Target, an endonuclease domain-containing protein from Intrasporangiaceae: MGESRARLVLVELGLDVRSQVAIYDDDGDFVGRVDFLVDGDVVVEFDGAVKYDGAEGRDALVAEKIREDRLRALGYRVIRLTWADLDRPSYVAGLIRRARGS

Starting binder, a nanobody numbered sequentially along its chain: QVQLQESGGGLVQAGGSLRLSCAASGHERILLAMGWFRQAPGKEREFVGAILANGRRKSYADSVKDRFTISRDNAKNTVYLEMNNLKPEDTAVYYCAASDEVPGRWYDGDGYDYWGQGTQVTVSS

Modelled complex:
């Protein structure tokens, strides 16, 4: 499972990694359960191969963007990792560092 | 186990300022929420303010939001409360609280896993 590999990559970088973190907005409404919360600040999602086609595919993509926008509006930084990224730990570290600096 | 230690309390004249600190020890991880509650004699404990680990999500009780400022230093696992324009009504024991989870309701004390012993703040008229 790519999520398990992603966790190992993040932990091996020496980061504070929390898995499957529930995020609520300021009204107490559930926003989403994120794959990882790194150092309490950066949401890291593993973007497995999900094929989007037709209207259902577009709706899913829009829903994912809305969720991501809600997370960013709450002050979280959000990055997505692919399978290729999991073989590049230094690149992953760079993504997280840049996400914090933005 | 996580231990929280408050400091900075004391006696101050109305209109004055104090800065409280609360340092967390006994764990390796960033606490996802840290905050302050207070309890005056004969009253229920009430929410003062809290801040999440990203340093950008904050909440304050209405009675203090224009006078108190919360901040944190994740490298030290420490939360601060700057209290300005203090009033006799702010007299209370101030408790530090922290959680390993992002709380769904910030003002609800049941959402916090760890508590300090408290520090007395007394505001004289």
């Amino acid at each position: 499972m790519g999520e398990s590999r992603a966790r190992l990559v993040l932990v091996e970088l020496g980061l504070d990694v929390r898995s499957q973190v529930a995020i609520y907005d300021d009204d107490g409404d559930f926003v989403g359960r994120v794959d990882f919360l790194v150092d309490g600040d950066v949401v890291v999602e593993f973007d497995g191969a999900v094929k989007y086609d037709g209207a259902e595919g577009r709706d899913a993509l829009v829903a994912e963007k809305i969720r991501e926008d809600r997370l960013r509006a709450l002050g979280y930084r959000v990055i997505r990792l692919t399978w290729a990224d999991l073989d590049r730990p230094s690149y992953v570290a760079g993504l997280i560092r840049r996400a914090r600096g933005s | 186990q996580v231990q929280l230690q408050e400091s900075g309390g004391g006696l101050v004249q109305a209109g004055g300022s104090l800065r409280l600190s609360c340092a967390a020890s006994g764990h390796e991880r960033i606490l996802l929420a840290m905050g302050w509650f207070r309890q005056a004699p004969g009253k229920e404990r009430e929410f003062v303010g809290a801040i999440l680990a990203n340093g950008r999500r904050k909440s304050y009780a209405d009675s203090v939001k224009d006078r108190f400022t919360i901040s944190r230093d994740n490298a030290k696992n420490t939360v601060y409360l700057e209290m300005n324009n203090l009033k006799p009504e702010d007299t209370a024991v101030y408790y530090c609280a922290a959680s390993d989870e992002v709380p769904g309701r910030w003002y609800d004390g049941d959402g916090y896993d760890y508590w300090g012993q408290g520090t007395q703040v007394t505001v004289s008229s």

The target site includes strand residues D16 to R18, V21 to Y24, L37 and D41, loop residues D25, D26, G28, D39, G40, G75 and Y76, and helical L74. The structures and effects described here are unverified predictions from a model, not measurements. Each step is compared with the parent sequence, the best design so far, which changes only where stated.

Does R57T in CDR2 help or harm predicted binding?

Prediction: Neither, really. Binder R57 forms a salt bridge with target D26, hydrogen-bonds to the Y24 backbone and rests against L74 and Y76. Threonine keeps only the L74 contact, adding a bond to its backbone, which may offset the losses.

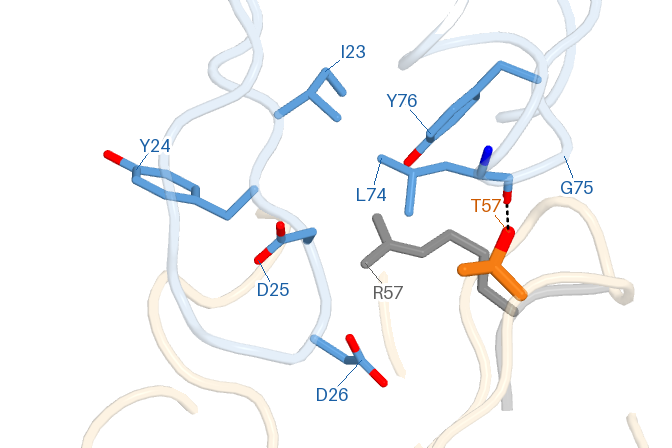
R57T near target Y24, D26, L74 and Y76, with the old side chain gray, the new one orange and target residues blue. Only one of the repeated predictions is pictured each time, with dashes for its possible hydrogen bonds; the text counts only contacts that most of the models share.

Up, down or flat: where does I30N in CDR1 send modelled binding?

Prediction: Down. Binder I30 lies against target D16 and D39, and its backbone bonds to D16 and R18. Asparagine retains only the R18 bond, suggesting that isoleucine's branched hydrocarbon helps seat the loop.

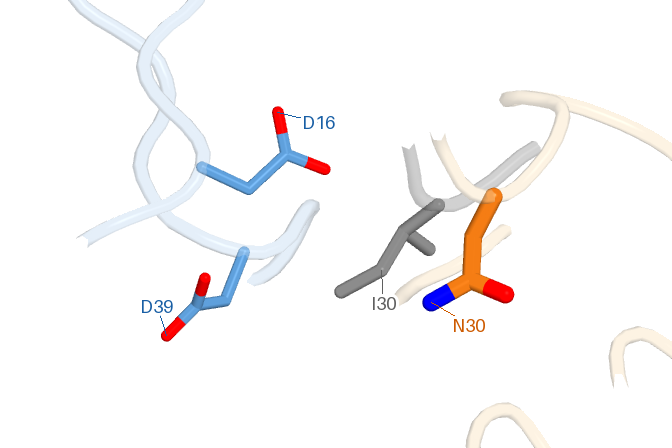
I30N beside target D16 and D39.

How does L32I in CDR1 change expected affinity?

Prediction: Probably lowers it. Leucine touches target R18 and L37, whereas isoleucine misses L37, and binder D100 loses its salt bridge to R18. Shape seems to matter here as well as hydrophobicity.

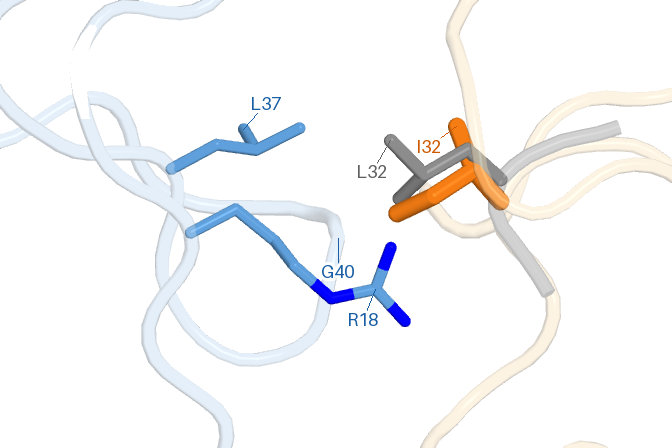
L32I with target R18, L37 and G40.

Is R29Q in CDR1 predicted to help or harm binding?

Prediction: It helps. Arginine makes a salt bridge with target D16 but sits near the positive R18. Glutamine hydrogen-bonds to D16 and keeps the V17 backbone bond and R18 contact, so relief of charge repulsion is a plausible explanation. R29Q joins the parent sequence.

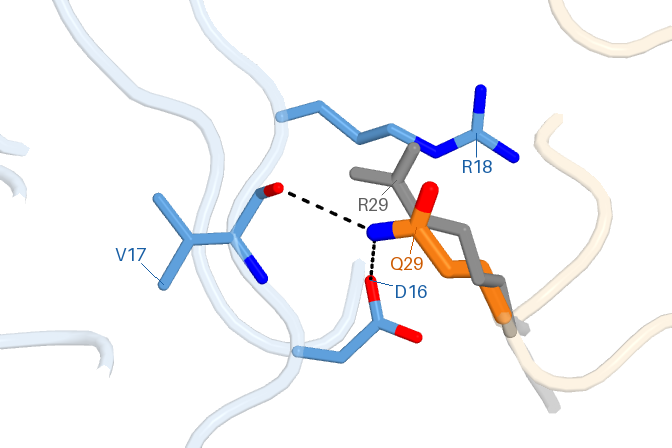
R29Q alongside target D16, V17 and R18.

Is computed binding up, down or flat with I30P/L32N in CDR1?

Prediction: Sharply down. The model cannot place this variant reliably. Proline lacks the backbone NH that I30 can offer the target's D16 to R18 strand, and asparagine replaces a hydrophobic neighbor of R18. Either substitution could be responsible.

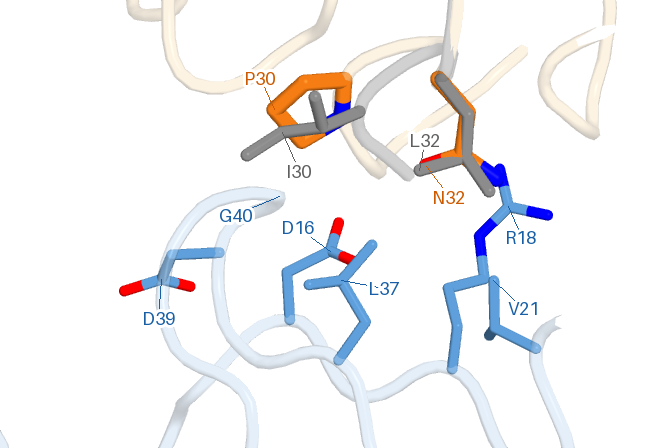
I30P/L32N laid onto the parent pose, near target D16, R18, L37 and D39.

What does G104L in CDR3 do to predicted affinity?

Prediction: Probably lowers it. Glycine only grazes target Y24 and G28, while leucine settles against both. The added contact does not explain the decline.

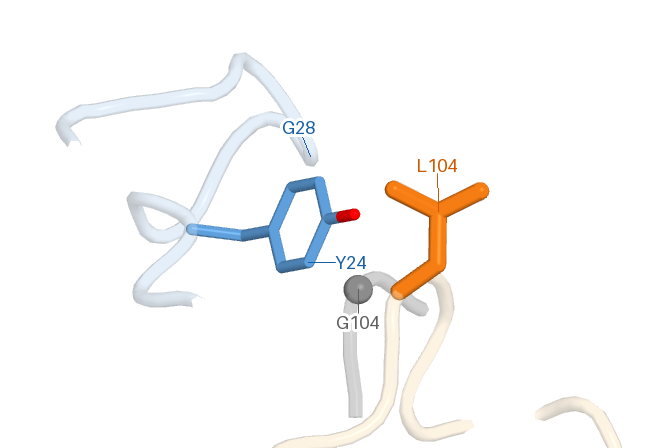
G104L next to target Y24 and G28.

Does Q29K/W106N, spanning CDR1 and CDR3, help or harm modelled binding?

Prediction: It harms. Lysine loses the hydrogen bond to target D16 and restores positive charge near R18. Asparagine gives up tryptophan's faint contact with target D26, and binder R56 loses its bonds to target D41 and G75. Repulsion may contribute, but the substitutions cannot be separated.

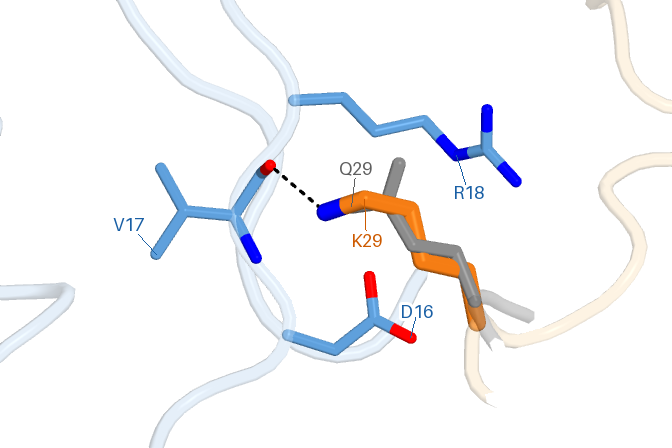
Q29K with target D16, V17 and R18.

Up, down or flat: how does P103L in CDR3 affect expected binding?

Prediction: Flat. Both residues merely brush target Y24, so this position appears peripheral. Elsewhere, binder V102 gains contact with target I23, while binder R56 loses its salt bridge to D41.

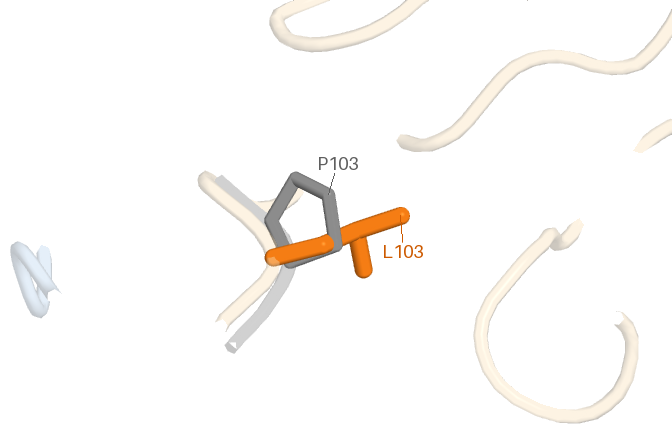
P103L, with no target residue close enough to be drawn.

How does H27W in CDR1 change computed affinity?

Prediction: Probably lowers it. Histidine lightly touches target R18, but tryptophan finds no stable partner. Binder D100 also loses its side-chain contacts with R18, so the larger ring may disturb that neighborhood indirectly.

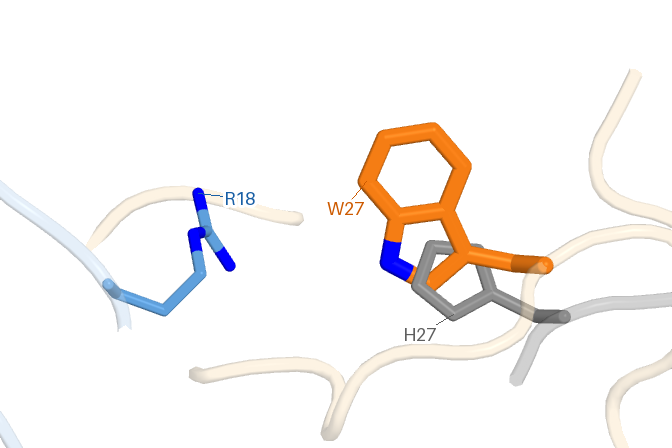
H27W near target R18.

Does G104R in CDR3 help or harm predicted binding?

Prediction: It helps. Arginine turns glycine's glancing contact into packing against target Y24 and G28, and hydrogen-bonds to the G28 backbone. Leucine reached the same residues and fared worse, so the polar group probably makes the difference. Although binder R56 loses its salt bridge to target D41, G104R enters the parent sequence.

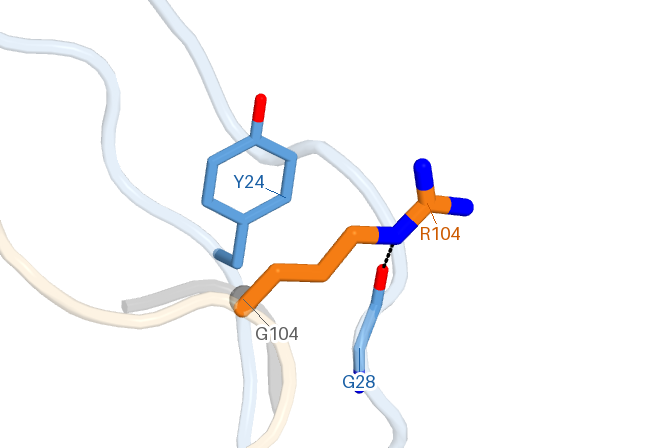
G104R beside target Y24 and G28.

Does modelled binding go up, down or stay flat with A53G/R56T in CDR2?

Prediction: Far down. Glycine loses most of alanine's contact with target G40. Threonine touches target D41, G75 and Y76 but lacks arginine's bond to the G75 backbone. Binder N54 also loses its bonds to the G40 and L74 backbones, suggesting a loosened loop, though neither substitution can be singled out.

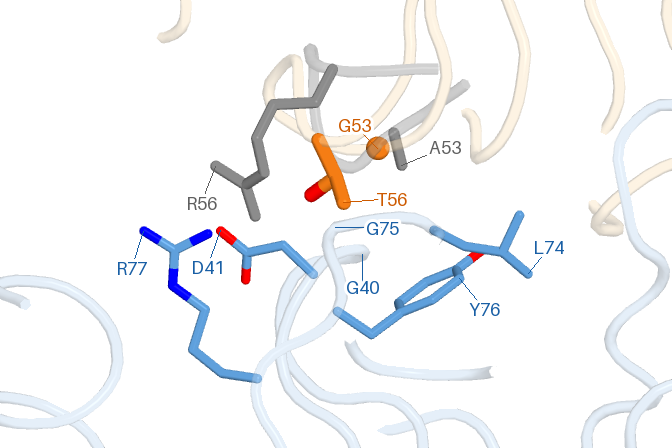
A53G/R56T among target G40, D41, G75 and Y76.

How does V102P in CDR3 alter expected affinity?

Prediction: Probably lowers it. Valine skims target V21 to Y24 and Y76, while proline leans on V21 alone. Binder R57 loses its hydrogen bond to target Y76. Despite polar contacts gained elsewhere, the rigid ring may suit this loop poorly.

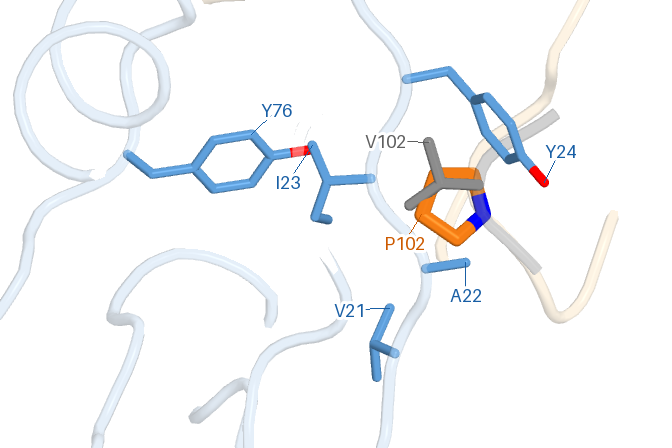
V102P with target V21 to Y24 and Y76.

Is G55R/R56I in CDR2 expected to help or harm binding?

Prediction: It helps. Neither glycine nor arginine at 55 makes lasting contact with the target. Isoleucine at 56 loses the bond to target G75 but still rests against it, and removes a positive charge near target R77. That relief may contribute, yet R56T also removed the charge in a pair that fared badly, and neither substitution is tested alone. Both pass into the parent sequence.

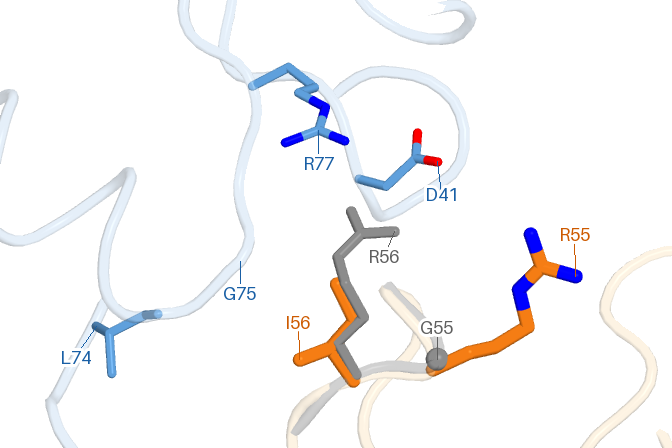
G55R/R56I near target D41, L74, G75 and R77.

Up, down or flat: what does N54W/R57F in CDR2 do to computed binding?

Prediction: Steeply down. No dependable docking arrangement emerges. Binder N54 had bonded to the target's G40 and L74 backbones, and binder R57 to Y24, D26 and Y76. Bulky aromatics probably fit this polar network poorly, but their separate effects are unknown.

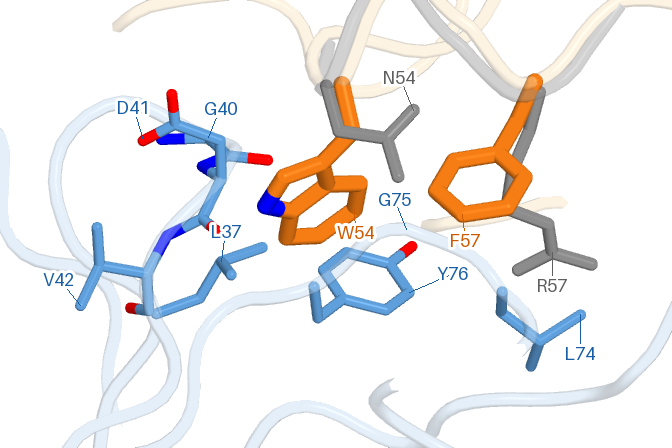
N54W/R57F laid onto the parent pose, near target G40, D41, L74 and Y76.

How does R57N in CDR2 change predicted affinity?

Prediction: Probably lowers it. Asparagine trades arginine's contacts with target Y24, D26, L74 and Y76 for a bond to the L74 backbone. Threonine, tolerated earlier, also kept nonpolar contact with L74, which may explain the difference. That earlier parent also lacked the bond from R57 to Y76, so it may have had less to lose.

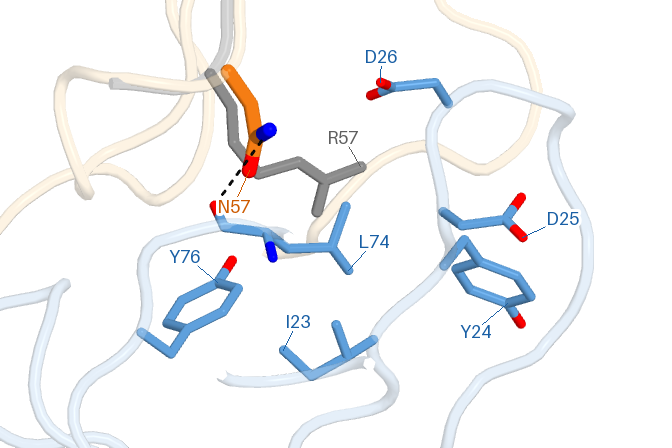
R57N with target Y24, D26, L74 and Y76.

Does Q29L in CDR1 help or harm modelled binding?

Prediction: Neither, really. Leucine drops glutamine's hydrogen bonds to target D16 and V17 but still lies against D16 and R18. This supports the idea that an uncharged side chain matters more here than those bonds.

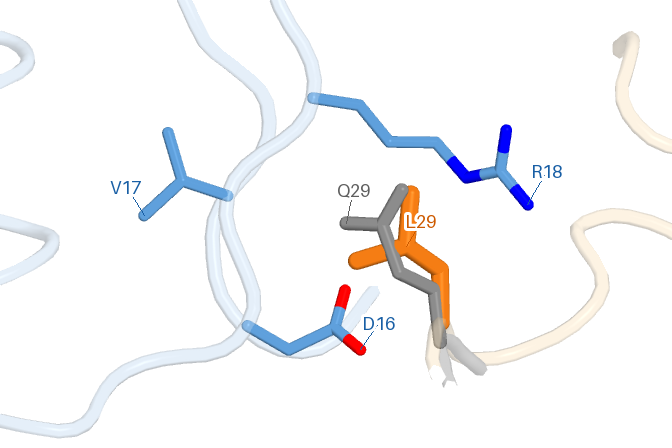
Q29L alongside target D16, V17 and R18.

Is expected binding up, down or flat with D100W in CDR3?

Prediction: Down. Tryptophan preserves the backbone hydrogen bond and close contact with target R18 but cannot form aspartate's salt bridge. The lost charge pairing is the likely cost.

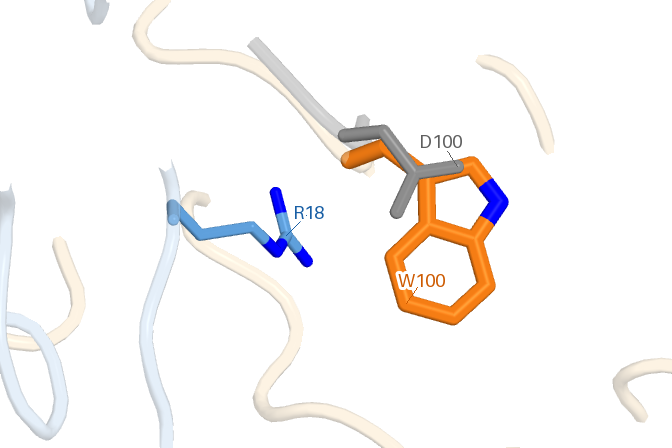
D100W beside target R18.

The best design overall carries R29Q/G55R/R56I/G104R. It has a confidently modelled interface and is predicted to bind far better than the starting nanobody.

Final sequence: QVQLQESGGGLVQAGGSLRLSCAASGHEQILLAMGWFRQAPGKEREFVGAILANRIRKSYADSVKDRFTISRDNAKNTVYLEMNNLKPEDTAVYYCAASDEVPRRWYDGDGYDYWGQGTQVTVSS

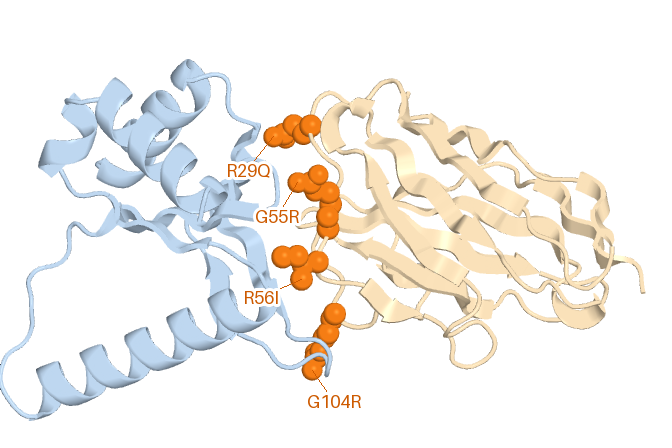
The final complex, with the target pale blue, the binder pale orange and side chains that differ from the start shown as orange spheres.

Around target D16 to R18, the predictions favor an uncharged binder residue at 29, glutamine or leucine, with isoleucine at 30 and an acidic partner for R18 at 100. Leucine at 32 suits the reach to target L37. Positive charge at 29 and tryptophan at 27 or 100 are best avoided.

Along target G40, D41 and L74 to Y76, they favor keeping binder A53 and N54, with R55 and I56 supported only as a pair. Arginine at 57 reaches across to target Y24 and D26, although threonine is tolerated in the starting design. At 104, they favor a long side chain that can both touch target Y24 and hydrogen-bond to G28, as arginine does.

Proline at 102 and asparagine at 30 or 57 are disfavored, and the largest predicted losses come from paired substitutions that disturb the CDR1 or CDR2 contacts with the target backbone.